Side-chain substitutions in a minibinder against a YfhD family protein

The target was a YfhD family protein from Bacillales: MAKQNQPNQFDRAKFVSKEEMIENTEENIREAEVSMEFAFPEELENLKDKNERRKHAIQRMKDEPLT

The starting minibinder was: SFVAFLRTLSPEERRFLMGIAERAAEILGVPPSATRIMRRALLGEGSDARLFYRELSKYPRLRKIVVKHGRQGVAAMRAAAAQ

Folding the sequences together gives this model.
């Protein structure tokens, strides 16, 4: 039997906590809010839509049962 | 390259791009000391595009904003001037 099944190549990104995911999404919201100051009208609507989806995703993560 | 792009900027275009950098840095909480280095590098005598980009690159989210909106805004300024 080969020992190559051990996942010693795992990226630590696979162990991102829910709290870290929420924080990253909040930072993406802030970044998009900065872009809204400079964006053309078509991009502005896209940024607003993306941020609404991000806010919804954060709420879903917060509502998930711990167990 | 973005450094090559920076070297093509007129004085007006440099002020515009620095304006984006300063406003975005304020919102993102980048230290004022960093934007002072950037401002001197981009707007000072003997403009130093490599120094500006090196300092900007310490702040990846700021860099993303400045590169994207700087290129878009300068392109719009140039298109308007060609009219």
């Amino acid at each position: 039997m080969a020992k190559q099944n051990q996942p010693n190549q795992f990226d630590r990104a696979k162990f991102v906590s829910k709290e870290e995911m929420i924080e990253n999404t909040e930072e993406n919201i802030r970044e998009a809010e900065v872009s809204m100051e400079f964006a053309f009208p078509e991009e502005l609507e896209n940024l607003k839509d993306k941020n609404e989806r991000r806010k919804h995703a954060i709420q879903r993560m917060k509502d998930e049962p711990l167990t | 390259s973005f450094v090559a792009f920076l070297r093509t900027l007129s004085p007006e275009e440099r002020r515009f791009l620095m304006g984006i950098a300063e406003r975005a840095a304020e919102i993102l909480g980048v230290p004022p000391s960093a934007t002072r280095i950037m401002r001197r590098a981009l707007l000072g005598e003997g403009s130093d595009a490599r120094l500006f980009y090196r300092e900007l690159s310490k702040y990846p989210r700021l860099r993303k904003i400045v590169v994207k909106h700087g290129r878009q805004g300068v392109a719009a300024m140039r298109a308007a001037a060609a009219q």

All structures and binding outcomes here were predicted by computation, and none was measured.

1. The first mutant combined A24E and K68H. In the starting binder, which served as the parent, Ala24 grazed target Val34 and Phe38, and Lys68 formed a salt bridge with target Glu43. The predicted interaction was greatly weakened. No reliable pose emerged, but the pair probably put a charge beside nonpolar groups while giving up an ion pair. The parent was kept.

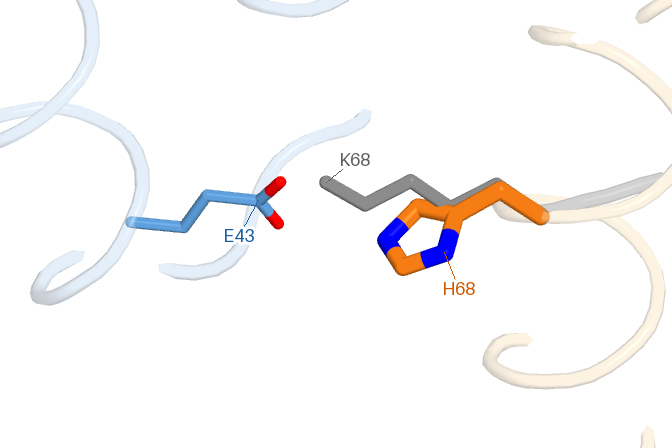
K68H near target Glu43, overlaid on the parent's pose, with the old side chain gray, the new one orange and the target's residues blue. Dashes in these pictures mark polar contacts in a single prediction; the description keeps to bonds found in a majority of the models.

2. L28S and K68L replaced the leucine lying against target Arg30 and Val34 and the lysine paired with target Glu43. This binder was expected to bind less avidly than the parent and was set aside. Its placement was uncertain. Serine was probably too small and polar to cover the valine, and leucine offered the glutamate no charge.

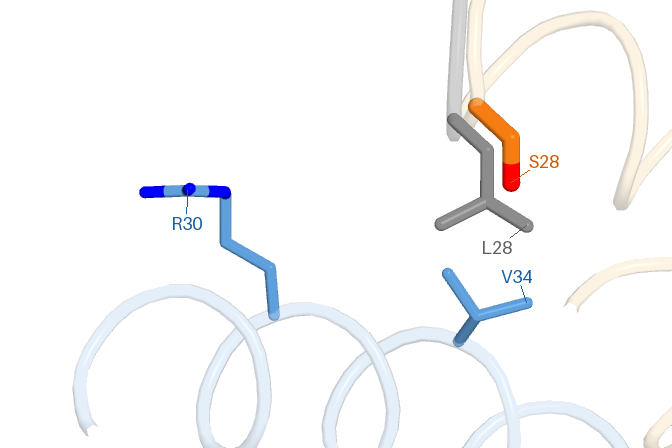
L28S with target Arg30 and Val34.

3. A24L enlarged the alanine near target Val34 and Phe38, while I65N replaced an isoleucine resting on target Glu31, Val34, Ser35 and Phe38. The modelled interface bound worse, leaving the parent in place. No dependable contacts could be read, though a polar amide seemed a poor substitute for hydrocarbon in the middle of the site.

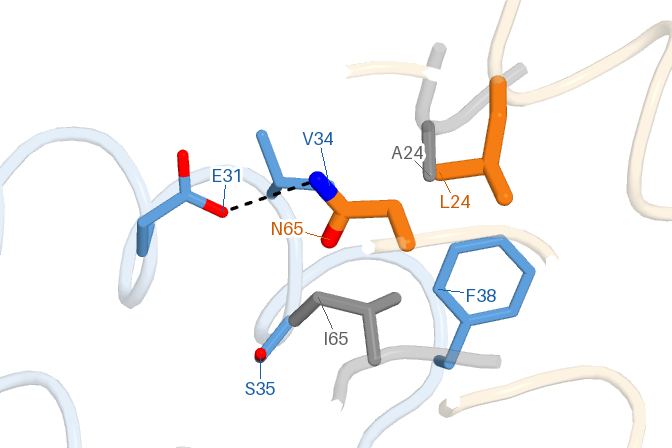
I65N and A24L with target Glu31, Val34, Ser35 and Phe38.

4. R61K, K64R and H69E came together. Binder Arg61 had touched target Glu27, hydrogen-bonded to Asn28 and, like binder Lys64, paired with Glu31. Binder His69 had hydrogen-bonded to target Ser35 and lain against Phe38 and Ala39. The computed interaction was much weaker, and the mutant, whose pose was unresolved, was dropped. A new carboxylate facing an acidic surface was one plausible cause.

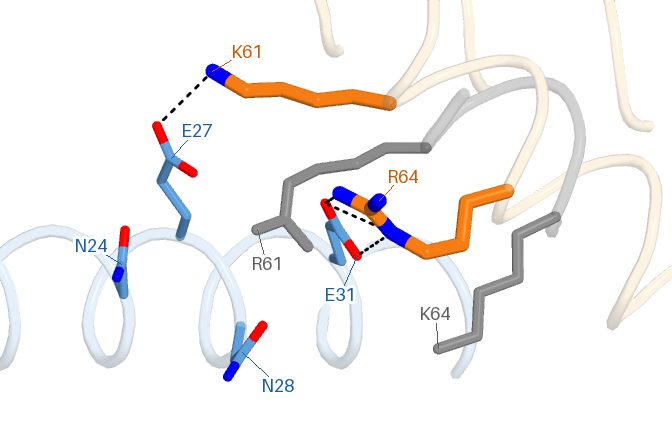
R61K and K64R with target Asn24, Glu27, Asn28 and Glu31.

5. The next mutant carried R23K, I27Q and R61Y. Binder Arg23 had paired with target Glu37 and leaned on Phe38, binder Ile27 had covered target Val34 and Glu37, and binder Arg61 had bridged to target Glu31. Less avid binding was predicted, so the parent stayed. With no trustworthy pose, the lost charge at position 61 was only one candidate explanation.

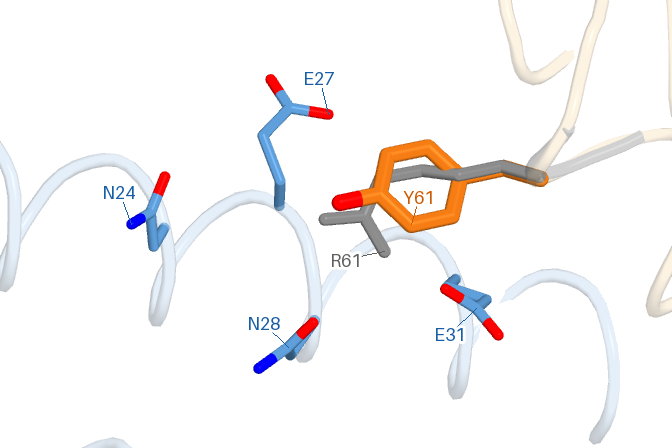
R61Y overlaid on the parent's pose, with target Asn24, Glu27, Asn28 and Glu31.

6. R61Y and K68Y put tyrosines in place of the binder's salt-bridge partners for target Glu31 and Glu43. The interface was computed to bind far worse, and neither substitution was retained. The new contacts could not be assigned, but neutral phenols presumably failed to replace the attraction between opposite charges.

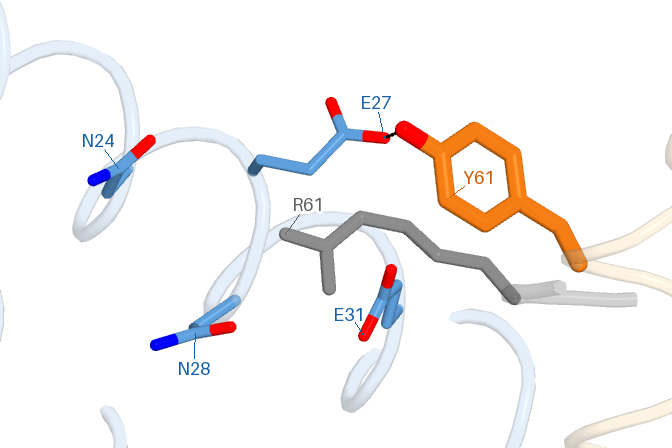
R61Y with target Asn24, Glu27, Asn28 and Glu31.

7. R61E reversed the charge facing target Glu27, Asn28 and Glu31, and Q72W enlarged a glutamine that only brushed target Phe40 and Glu43. The predicted interaction was sharply weakened, and the parent stood. Although the complex was poorly defined, repulsion between binder Glu61 and the target's glutamates was a likely contributor.

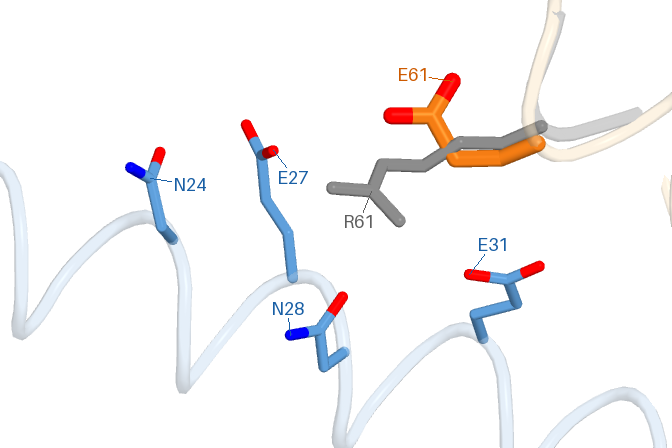
R61E with target Asn24, Glu27, Asn28 and Glu31.

8. A24I, I27W and K64T altered the alanine near target Val34 and Phe38, the isoleucine on target Val34 and Glu37, and the lysine paired with target Glu31. The binder was expected to bind far less avidly and was discarded. It found no convincing pose. Added bulk may have crowded the target helix, while threonine could not maintain a salt bridge.

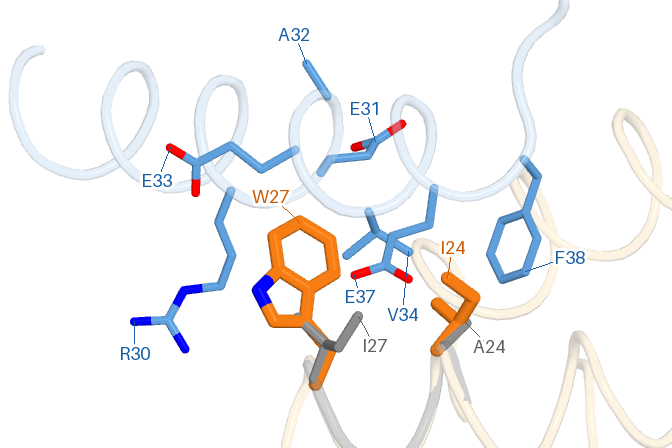
I27W and A24I overlaid on the parent's pose, with target Arg30, Glu31, Ala32, Glu33, Val34, Glu37 and Phe38.

9. R23N, R61A and K68R changed the binder's ionic partners for target Glu37, Glu31 and Glu43, respectively. The modelled interface bound worse, and the parent was retained. The geometry remained uncertain. K68R conserved its charge, so the loss of the long, cationic side chains at positions 23 and 61 seemed the likelier cause.

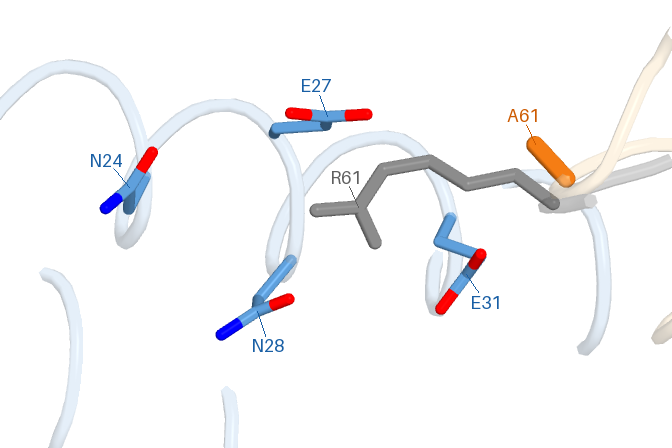
R61A with target Asn24, Glu27, Asn28 and Glu31.

10. I20A shortened an isoleucine resting on target Phe38, and A76L lengthened an alanine that scarcely reached target Phe40. The computed interaction was greatly weakened, and the mutant went no further. No firm pose was available, but extra hydrocarbon at the edge of the site apparently did not make up for less cover on Phe38.

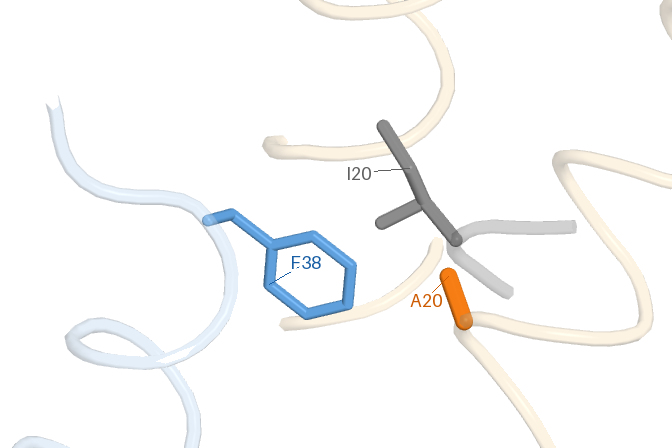
I20A with target Phe38.

11. L28E, K64H and Q72L replaced the leucine on target Arg30 and Val34, the lysine bridging to target Glu31, and the glutamine skirting target Phe40 and Glu43. Far less avid binding was predicted, and the parent remained. The contacts were unresolved. Glutamate could in principle pair with Arg30, but a charge beside Val34 and a weaker partner for Glu31 may have cost more.

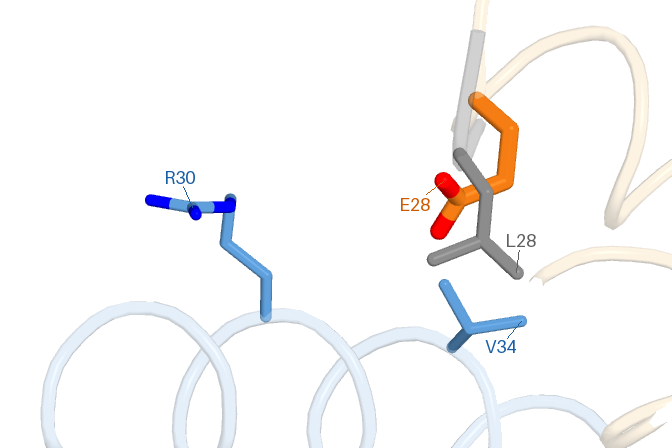
L28E with target Arg30 and Val34.

12. I20L reshaped the side chain on target Phe38, while R61E replaced the arginine engaging target Glu27, Asn28 and Glu31. The interface was predicted to bind worse, and both substitutions were dropped. No clear pose resulted. Charge reversal was again the natural suspect, although the altered branching at position 20 was not tested separately.

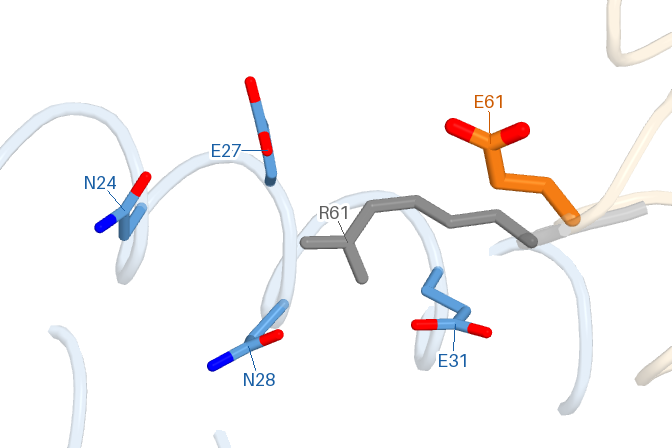
R61E with target Asn24, Glu27, Asn28 and Glu31.

13. I27Y placed an aromatic ring where isoleucine had met target Val34 and Glu37, and K64G removed the side chain paired with target Glu31. The modelled interaction was weakened, so the parent was unchanged. The mutant could not be placed reliably. Besides forfeiting an ion pair, glycine may have loosened the binder's helix.

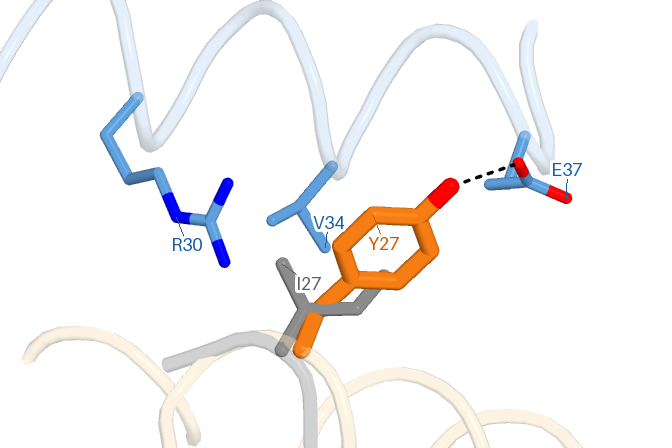
I27Y with target Arg30, Val34 and Glu37.

14. I20T and R23A trimmed binder residues that both lay against target Phe38, the arginine also pairing with target Glu37. This binder was expected to bind much less avidly and was not kept. Its pose was indeterminate, but the result, like that of the mutant containing I20A, suggested that Phe38 needed substantial side chains around it.

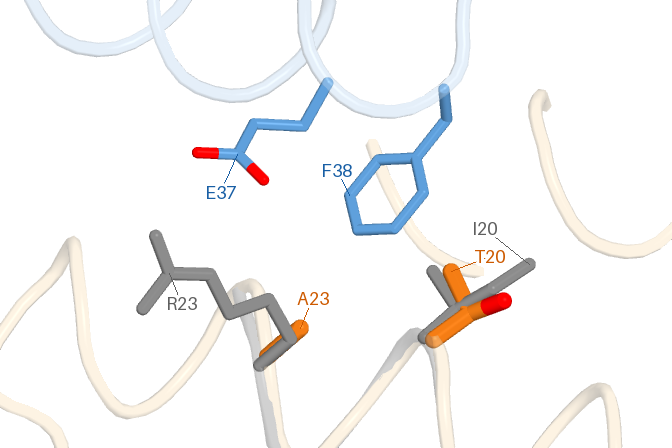
R23A and I20T overlaid on the parent's pose, with target Glu37 and Phe38.

15. K64R and H69Y replaced the lysine paired with target Glu31 and the histidine that hydrogen-bonded to target Ser35 and touched Phe38 and Ala39. The computed interface bound better, and this mutant became the parent. Binder Arg64 kept the salt bridge, and binder Arg61 now also packed against Glu31. Binder Tyr69 still lay on Ser35, Phe38 and Ala39, but reached target Glu43 and hydrogen-bonded there instead of to Ser35. Either the longer ring or the revised packing around Glu31 could have been responsible.

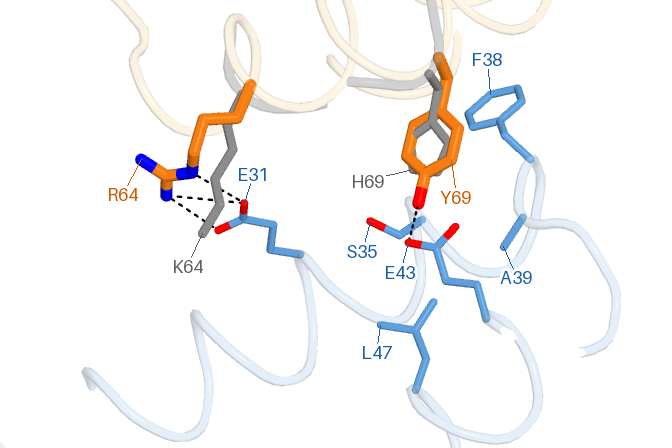
H69Y and K64R with target Glu31, Ser35, Phe38, Ala39, Glu43 and Leu47.

16. I27R, R36A and the reversion Y69H were made in the new parent. There, binder Ile27 touched target Val34, binder Arg36 had no persistent target contact, and binder Tyr69 spanned target Ser35, Phe38, Ala39 and Glu43. The predicted interaction was greatly strengthened, and all three substitutions passed into the next parent. Binder Arg27 stayed against Val34 while adding a salt bridge to target Glu37 and a backbone hydrogen bond with target Arg30. Binder His69 regained its hydrogen bond to Ser35, which binder Ile65 no longer touched. Arginine plausibly suited position 27 because its aliphatic stem covered the valine while its charged tip reached polar partners. Its share of the gain was not isolated, however, and the contacts did not explain any effect of R36A.

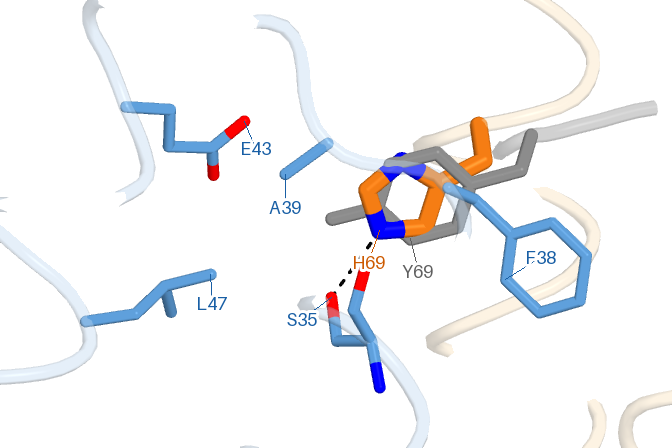
Y69H with target Ser35, Phe38, Ala39, Glu43 and Leu47.

17. I20E, R64M and H69N changed the isoleucine on target Phe38, the arginine paired with target Glu31, and the histidine against target Ser35, Phe38 and Ala39. The binder was predicted to bind far less avidly than its parent, which was kept. No credible pose emerged. A charge beside the phenyl ring, a missing salt bridge and less packing at position 69 could each have contributed.

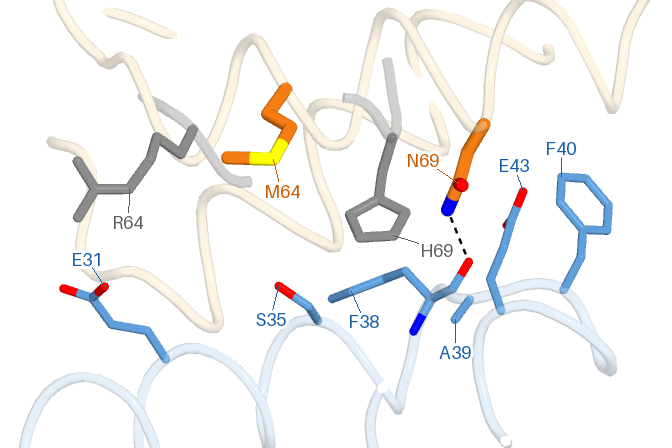
H69N and R64M with target Glu31, Ser35, Phe38, Ala39, Phe40 and Glu43.

18. R23Y and H69D replaced the arginine engaging target Glu37 and Phe38 and the histidine on target Ser35, Phe38 and Ala39. The modelled interface bound far worse, and the mutant was set aside. Binder Tyr23 lay against target Val34, Glu37 and Phe38 without a salt bridge, while binder Asp69 kept the Ser35 hydrogen bond but lost Ala39. Nearby, binder Arg27 lost its bonds to target Arg30 and Glu37, and binder Leu28 left Val34. Packing and a preserved hydrogen bond apparently could not offset a poorer charge match.

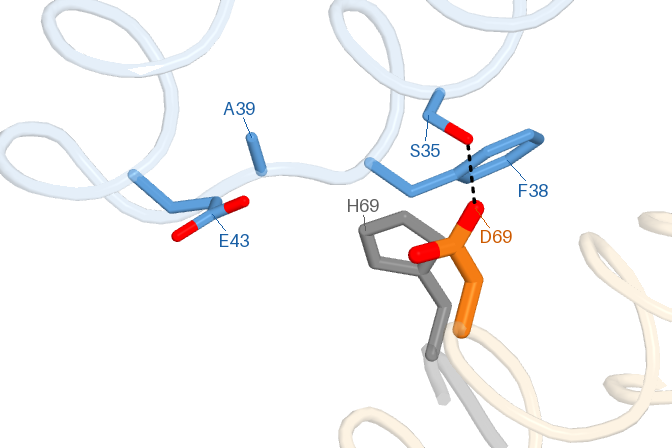
H69D with target Ser35, Phe38, Ala39 and Glu43.

19. A24W and Q72R altered binder residues that, in this parent, rested on target Phe38 and Phe40, respectively. The computed interaction was greatly weakened, and the parent stood. The new contacts were uncertain. An indole probably did not fit the space occupied by alanine, although arginine at position 72 may also have been unfavorable.

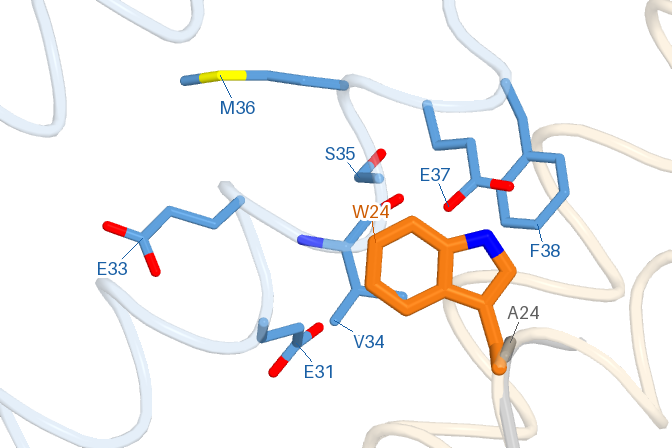
A24W overlaid on the parent's pose, with target Glu31, Glu33, Val34, Ser35, Met36, Glu37 and Phe38.

The best design was mutant 16, which differed from the start by I27R, R36A and K64R and was predicted to bind far better, through a confidently modelled interface. Its sequence was: SFVAFLRTLSPEERRFLMGIAERAAERLGVPPSATAIMRRALLGEGSDARLFYRELSKYPRLRRIVVKHGRQGVAAMRAAAAQ

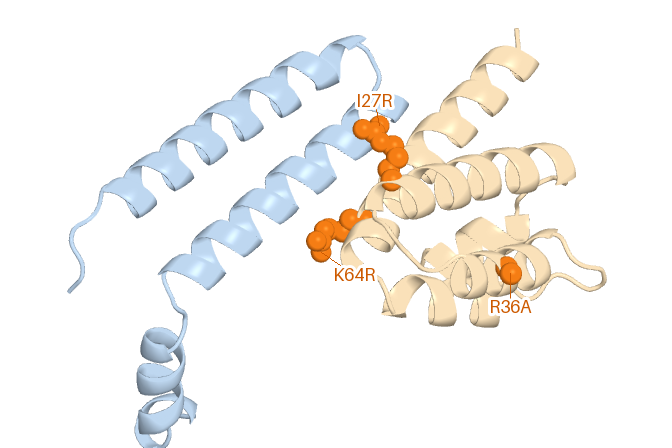
The whole final complex, with the target pale blue, the binder pale orange and the side chains that differ from the start as orange spheres.

Taken together, the predictions favored a binder that covered target Val34 and Phe38 with nonpolar side chains and met the surrounding glutamates with positive charge. Binder Ile20, Ala24, Leu28 and Ile65 supplied the nonpolar center. Around it, binder Arg23 and Arg27 paired with target Glu37, Arg61 with target Glu27 and Glu31, Arg64 with target Glu31, and Lys68 with target Glu43. Arg61 also hydrogen-bonded to target Asn24 and Asn28. At binder position 69, the favored designs held a ring against target Ser35, Phe38 and Ala39, with histidine in the best of them, while binder Gln72 lay on target Phe40.

The predictions disfavored mutants that brought acidic residues to binder positions 20, 24, 28, 61 or 69, removed cationic partners of the target's glutamates, put small or polar groups in place of Ile20, Leu28 or Ile65, enlarged Ala24, or placed an aromatic ring at position 27. Because every mutant carried several substitutions, these preferences were inferred from combinations and were not established for any single residue.